Side-chain replacements in a minibinder for an HTH arsR-type protein

The target was an HTH arsR-type domain-containing protein from Candidatus Wildermuthbacteria.

Target sequence, possibly a single domain of the protein: MLAQKELVRIQKSFRGDKDRLPLVFAALGDPTRLKIFRLLSEKKDLCVTDVAKVCGMSVAAASHQLRLLEFVELAHRERMGKMICYELRKDDPLVKKVMSIIQ

Starting binder sequence: NLTEEDAEEALKVAEETFEKVYEELKDEVEIDFIAAPAIDRILDELPEEWAAIKILLLFAMQDVVEAKDYDSFKERVEAFKEKFREKFKEYASQ

Structure prediction before any mutation:
């Protein structure tokens, strides 16, 4: 049984990143999105059409999955001419931690 | 703070947008390609500060993007509303 002082310390630690982690875990708790995250961690300059081809899905489905990763702030999009491409936000400490887990 | 009224407004925008985009594109493209333009339009029409609502909408709409025919598309659009309401209730209860 934990001491009261330790319980209070644990309670305080739970309040720090509450809103972001559940959404990030929900985004990565899908097998397809986790596969896409791994692909982005291993390759550079991947556009929506590249992801669709590699992962065997429609361009529309790939675009949707990549938008989810963008909105939870795991990836960012760049326009490269007529193409839209995605990279992981590698400067984000949370993204770095997730990348280290999926190796 | 996001309210149930904000969530219902987002659903209204989503429903109206799916209907408009479907009518604009159904004769010009395969059904697989209707949902993505609709979703992009929905996200653009909603306020920038509604990031959580947009994320919850994206989760609820995942099945809509995968529809392969018109009947499946219609069923999935109706079903997404219930999924979104459930997710918003969970989010708001925290």
């Amino acid at each position: 049984m934990l001491a009261q002082k330790e319980l209070v310390r644990i309670q305080k630690s739970f309040r720090g990143d509450k809103d972001r982690l559940p959404l990030v875990f929900a985004a990565l708790g899908d097998p397809t999105r986790l596969k896409i995250f791994r692909l982005l961690s291993e390759k550079k300059d991947l556009c929506v059409t590249d992801v669709a081809k590699v992962c065997g899905m429609s361009v529309a489905a790939a675009s949707h999955q990549l938008r989810l990763l963008e909105f939870v702030e795991l990836a960012h999009r760049e326009r490269m001419g007529k193409m839209i491409c995605y990279e992981l936000r590698k400067d984000d400490p949370l993204v770095k931690k997730v990348m280290s887990i999926i190796q | 703070n996001l309210t149930e009224e904000d969530a219902e407004e987002a659903l209204k925008v989503a429903e109206e947008t799916f209907e408009k985009v479907y009518e604009e594109l159904k004769d010009e493209v395969e059904i697989d390609f209707i949902a993505a333009p609709a979703i992009d339009r929905i996200l653009d029409e909603l306020p920038e500060e509604w990031a959580a609502i947009k994320i919850l909408l994206l989760f609820a709409m995942q099945d809509v993007v995968e529809a392969k025919d018109y009947d499946s598309f219609k069923e999935r659009v109706e079903a997404f509303k219930e999924k979104f309401r459930e997710k918003f209730k969970e989010y708001a209860s925290q």

All structures were computed rather than measured, as was every verdict on whether binding rose, fell or held steady.

Step 1 replaced E with K at position 66, in the binder's third helix. Computed binding went down. E66 had made no consistent contact with the target, and with K there the complex could not be modelled reliably. The replacement reversed a charge, but no lost contact accounted for the result. The starting design remained the incumbent.

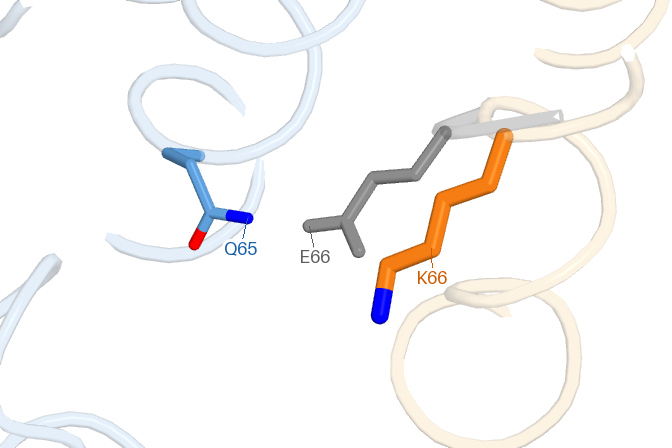
E to K at binder position 66 near target Q65, with the old side chain in gray, the new one in orange and the target in blue. Here and below, any dashes link polar atoms that lie close in one sampled model; only those that persist from model to model count as bonds in the text.

Step 2 changed M to F at position 61, also in the third helix, and was inferior by the score. M61 had only grazed target H64, and the variant had no dependable placement on the target. A rigid aromatic ring may have been harder to accommodate there than a flexible chain. M61 stayed.

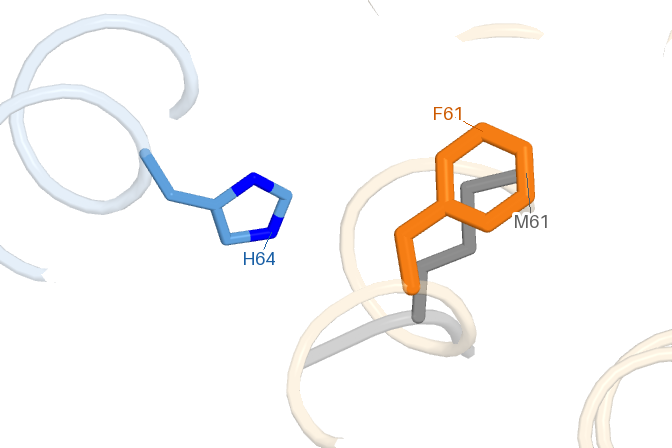
M to F at binder position 61, with target H64.

In step 3, A to D at position 36, predicted affinity increased. A36, in the second helix, had no regular partner, whereas D36 formed a salt bridge with target R67, the arginine already paired with binder D40. The binder shifted, bringing its I39 against R67 as well, while binder L43, I55 and V65 lost contact with target F71, V72 and A60, respectively. The added charge pairing apparently outweighed those nonpolar losses, and this design became the incumbent.

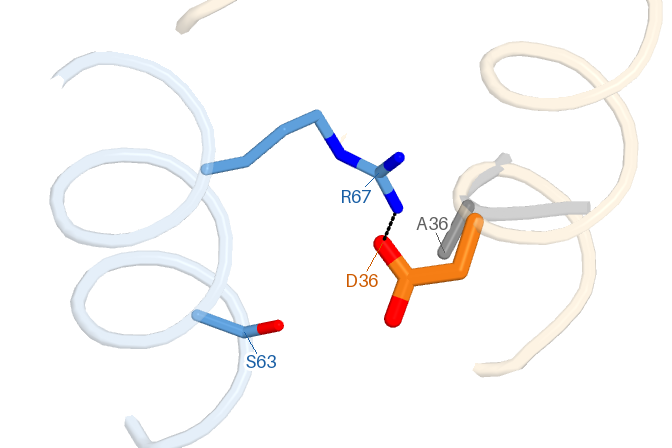
A to D at binder position 36, with target S63 and R67 and the old binder superimposed on the new pose.

Step 4 tried M to S at position 61. Computed binding went down. Like the methionine, the serine only brushed target H64. Binder L58 gained a contact with target R67 and binder Q62 one with H64, so the contacts offered no explanation for the decline. The replacement was not kept.

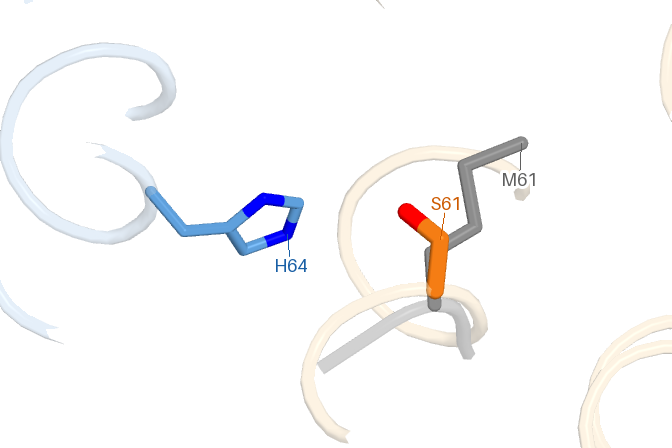
M to S at binder position 61, beside target H64.

Step 5 combined D to A at position 36 with Q to N at position 62, and predicted affinity decreased sharply. D36 had supplied a salt bridge to target R67, and Q62, in the third helix, had lain in marginal contact with target R33, H64 and Q65. The variant yielded no trustworthy complex. Removing the acid that helped in step 3 was a likely contributor, although its effect could not be separated from that of shortening the amide. Both replacements were dropped.

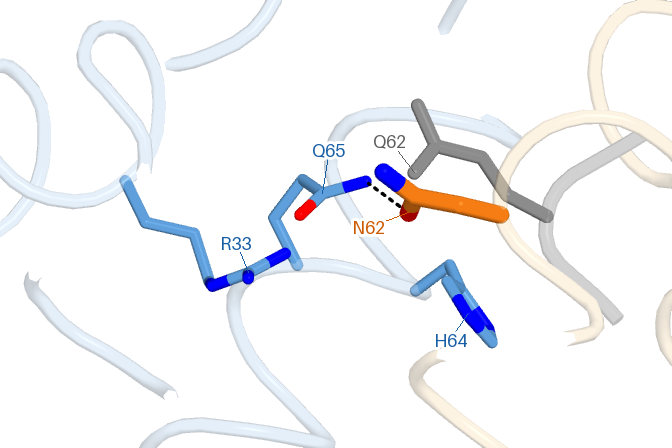
Q to N at binder position 62, with target R33, H64 and Q65.

Step 6, D to Q at position 40 in the second helix, was inferior to the incumbent by the score. D40 had been salt-bridged to target R67. Glutamine can hydrogen-bond to arginine but offers no opposing charge, which may be why this variant's placement became uncertain. D40 stayed.

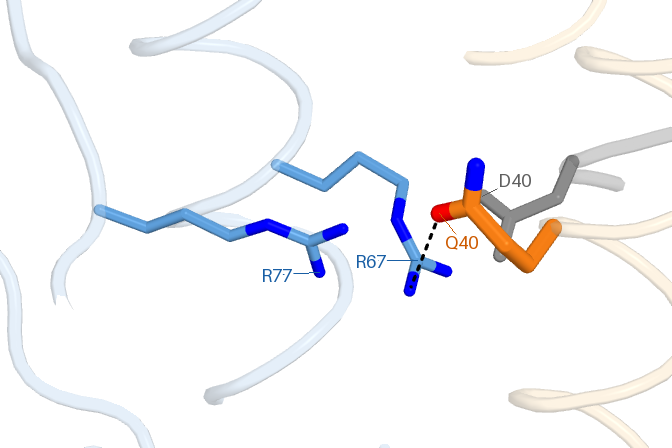
D to Q at binder position 40, with target R67 and R77.

Step 7 made two replacements in the third helix, L to Y at position 58 and E to D at position 66. Computed binding went down steeply. L58 had nestled against target H64, L68 and F71 and shared a backbone hydrogen bond with H64, while E66 in this incumbent rested on target A61. No reliable arrangement emerged for the variant. The pair was discarded, and this step alone could not apportion the loss.

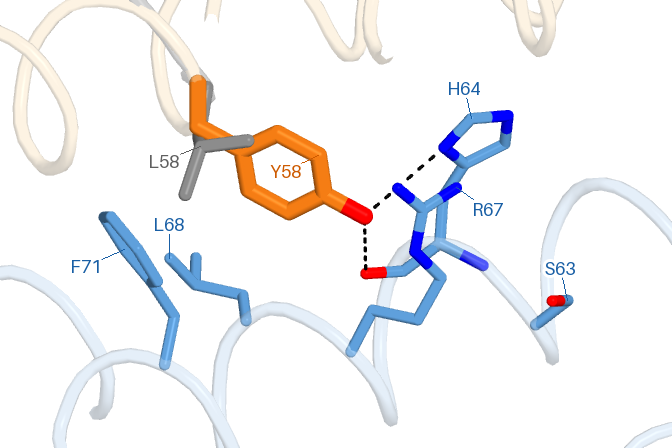
L to Y at binder position 58, with target S63, H64, R67, L68 and F71.

Step 8 made L to Y at position 58 on its own. Predicted affinity decreased by a wide margin, and again the binder could not be placed with confidence. Tyrosine was therefore enough to cause a large loss without the change at position 66. Its long ring and polar hydroxyl probably fitted poorly in the largely nonpolar space that leucine filled among target H64, L68 and F71. L58 was retained.

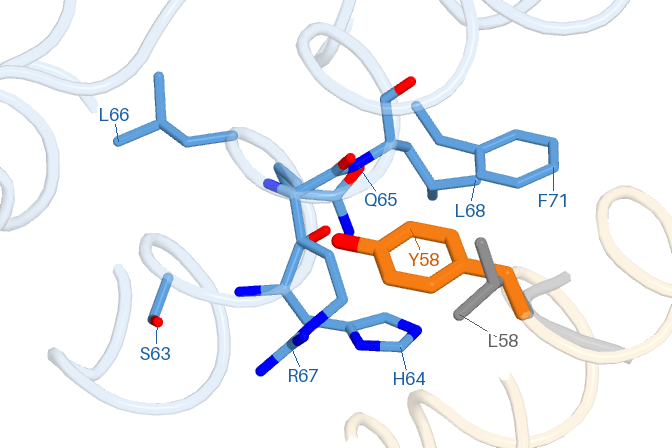
L to Y at binder position 58, with the variant overlaid on the earlier pose and target H64, R67, L68 and F71 among the residues drawn.

Step 9 paired D to Q at position 40 with A to K at position 51, and the result was superior by the score. Q40 held target R67 by a hydrogen bond in place of the salt bridge. In the third helix, A51 had scarcely reached target L23 and F71, but the long, positive K51 formed a salt bridge with E73 in a target loop. The pose shifted, returning binder L43 to target F71 and binder I55 to target V72, and bringing binder L58 against R67. Since Q40 alone had lost ground in step 6, the lysine appeared to make the difference, though whether Q40 helped in its company was unresolved. Both entered the incumbent.

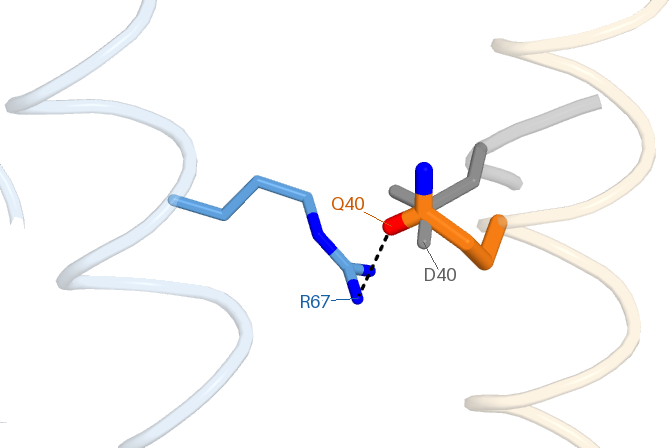
D to Q at binder position 40, with target R67.

With step 10, N to H at position 1, computed binding went down heavily. N1, in the loop at the start of the binder, had no lasting contact with the target, yet the H1 variant gave no credible complex. The contacts did not explain this, and N1 was kept.

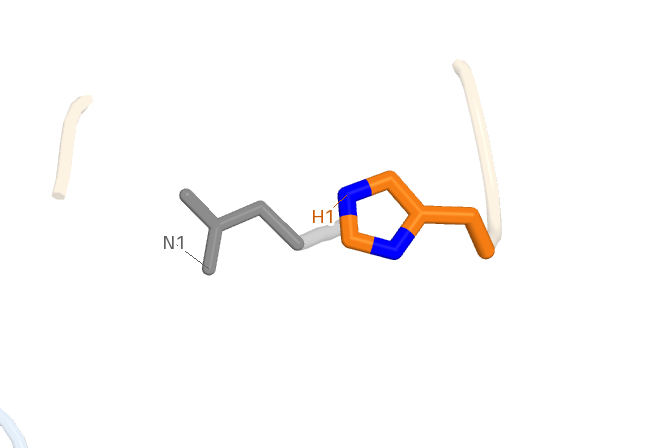
N to H at binder position 1, with the variant overlaid on the earlier pose and no target residue near enough to draw.

Step 11 returned to M to S at position 61, now in a binder carrying Q40 and K51. Predicted affinity increased. Serine and methionine alike made only glancing contact with target H64. Binder Q62 came to rest against H64, while binder L58 lost its side-chain contact there and binder I39 left target R67. These exchanges did not clearly explain the gain. The same replacement had been unfavorable in step 4, so its value evidently depended on the surrounding sequence and pose. S61 was carried forward.

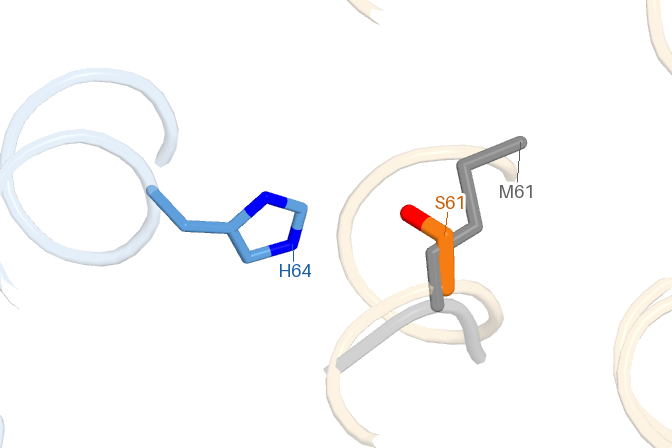
M to S at binder position 61, next to target H64.

Step 12 changed Q to S at position 62, and computed binding went down. Q62 had hydrogen-bonded to target R33 while lying against H64. S62 kept only a faint contact with H64. Serine is polar too, but it was presumably too short to span the distance to the arginine. The incumbent kept Q62.

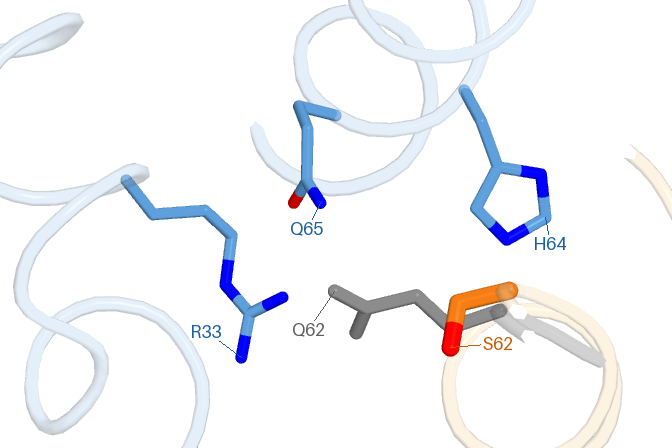
Q to S at binder position 62, with target R33, H64 and Q65.

Step 13, F to L at position 59 in the third helix, left predicted affinity essentially unchanged. F59 had covered target A26, A27 and L68, and the smaller leucine still met A26 and L68. Binder Q62 lost its contact with target H64, and Y91, in the binder's fourth helix, exchanged its contact and backbone hydrogen bond with target K18 for a contact with L23. The nonpolar patch seemed to accept either hydrophobic side chain. With nothing gained, F59 stayed.

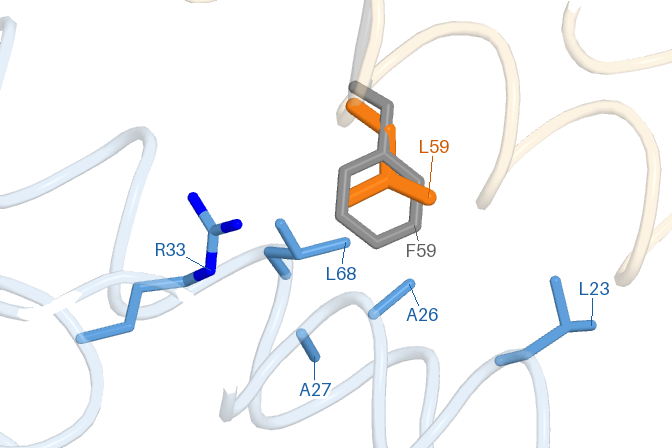
F to L at binder position 59, with target L23, A26, A27, R33 and L68.

Step 14 replaced F with D at position 33, in a binder loop. Computed binding stayed about level. Neither residue engaged the target consistently, which may be why so drastic a change in chemistry mattered so little. Binder V65 lost contact with target A60, and binder Y91 lost its backbone hydrogen bond to target K18, at no evident cost. The incumbent stood.

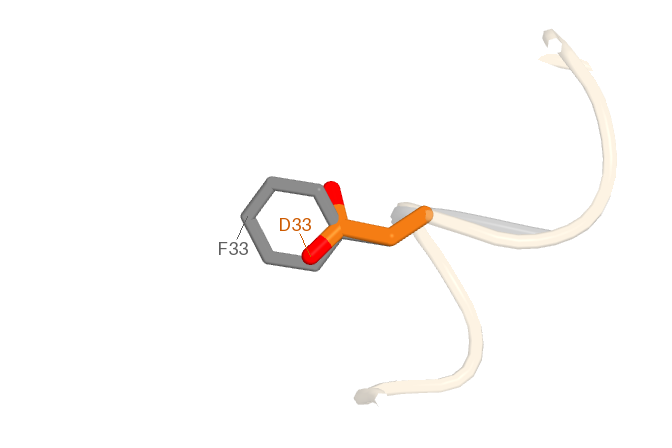
F to D at binder position 33, with no target residue close enough to show.

Step 15 joined Q to D at position 40 with L to I at position 58, and was far inferior by the score. Q40 had hydrogen-bonded to target R67, and L58 had lain against R67, L68 and F71 with a backbone hydrogen bond to H64. The variant's binding mode could not be established. Because D40 had served in earlier incumbents, suspicion fell on isoleucine, which branches closer to the backbone and is shaped differently from leucine. Neither replacement was tested alone in this background, and neither was kept.

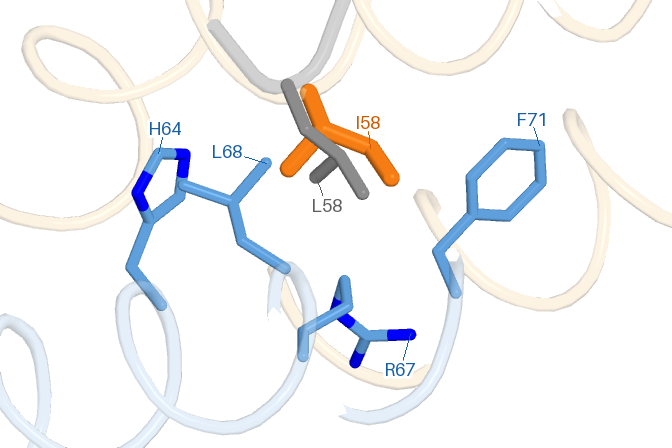
L to I at binder position 58, with target H64, R67, L68 and F71.

In step 16, F to Y at position 59 came with S to N at position 61. Predicted affinity decreased greatly. F59 had occupied the patch of target A26, A27 and L68, and S61 had lightly met H64, but the variant produced no convincing complex. A hydroxyl on that nonpolar patch or a larger side chain beside the histidine could each have interfered, and the two effects were not separable. Both replacements were set aside.

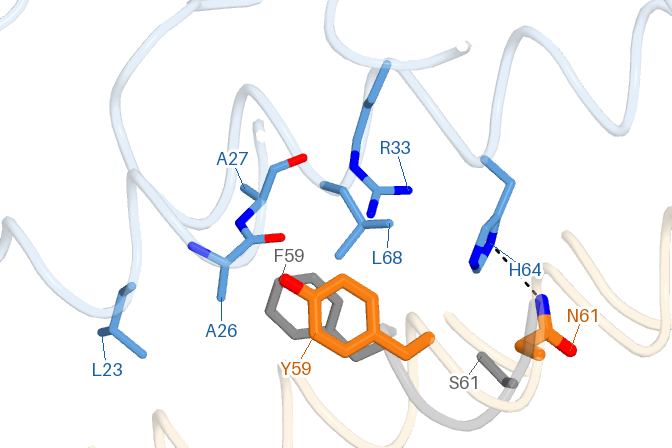
F to Y at binder position 59 and S to N at position 61, with target L23, A26, A27, R33, H64 and L68.

Step 17 reverted K to A at position 51, and computed binding went down sharply. Alanine could not make the salt bridge to target E73, and the binder no longer had a well-defined placement. This isolated the contribution of the lysine and agreed with step 6, where Q40 had also fared poorly alongside A51. K51 remained.

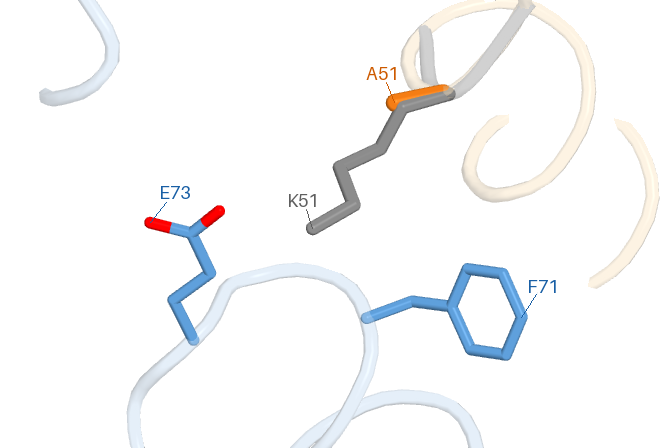
K to A at binder position 51, with target F71 and E73 and the variant overlaid on the earlier pose.

Step 18 changed A to L at position 52, in the third helix. The variant was superior by the score. A52 had made no sustained contact, whereas the larger leucine reached target L23, plausibly extending the buried nonpolar surface. Binder Y91 also settled against L23, giving up its interactions with target K18. Binder K51 fitted more closely against target E73, and binder S61 gained a hydrogen bond to target H64. This design became the incumbent.

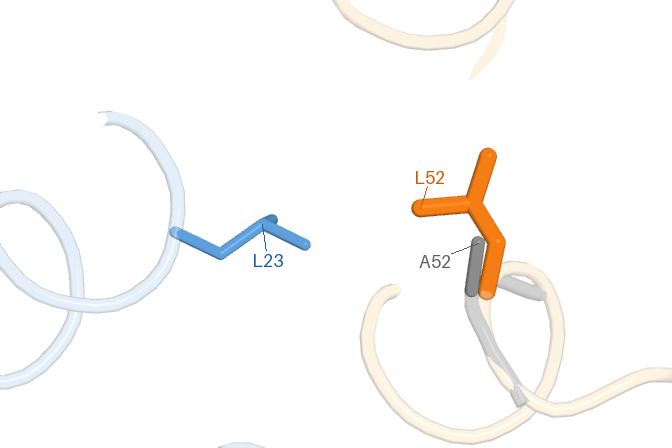
A to L at binder position 52, with target L23.

Step 19 replaced D with Y at position 32, in a binder loop, and predicted affinity decreased substantially. Both residues merely skimmed target A60. The hydrogen bond between binder S61 and target H64 disappeared, but that hardly accounted for so large a decline. D32 was kept.

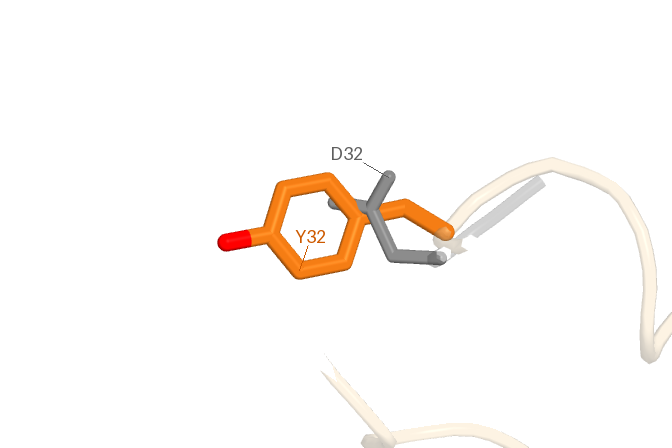
D to Y at binder position 32, with no target residue within drawing range.

The best design overall was the incumbent from step 18, carrying A to D at position 36, D to Q at 40, A to K at 51, A to L at 52 and M to S at 61. It was far superior to the starting design by the score, and its interface was predicted with confidence.

Final binder sequence: NLTEEDAEEALKVAEETFEKVYEELKDEVEIDFIADPAIQRILDELPEEWKLIKILLLFASQDVVEAKDYDSFKERVEAFKEKFREKFKEYASQ

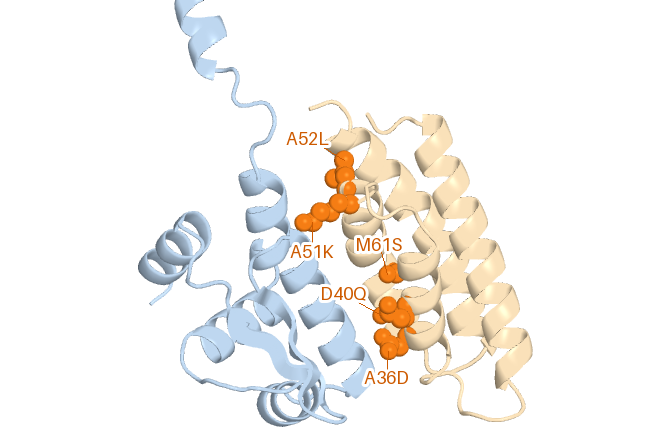
The whole final complex, with the target in pale blue, the binder in pale orange and side chains that differ from the start as orange spheres.

Taken together, the predictions favored a hydrophobic center, supplied mainly by the binder's third helix. Binder L58 lay against target R67, L68 and F71, and I55 against L23, F71 and V72. Binder L43 and K54 also met F71, while L52 and Y91 covered L23. Leucine was preferred to alanine at position 52, and either phenylalanine or leucine suited position 59, facing target A26 and L68.

Around that center, the predictions favored polar side chains matched to the target's charges: an acid at binder position 36 for R67, a lysine at 51 for E73, and a glutamine at 62 long enough to reach R33. Glutamine at 40, hydrogen-bonded to R67, worked only with K51 present. Serine at 61, beside H64, helped only once Q40 and K51 were in place.

The predictions argued against tyrosine at binder position 58, phenylalanine at 61, serine at 62 and removal of K51. Isoleucine at 58, tyrosine at 59 and asparagine at 61 or 62 were suspect, but were tried only in pairs of replacements. Lysine at 66, histidine at 1 and tyrosine at 32 also lowered computed binding, so having little contact with the target did not make a position safe to change.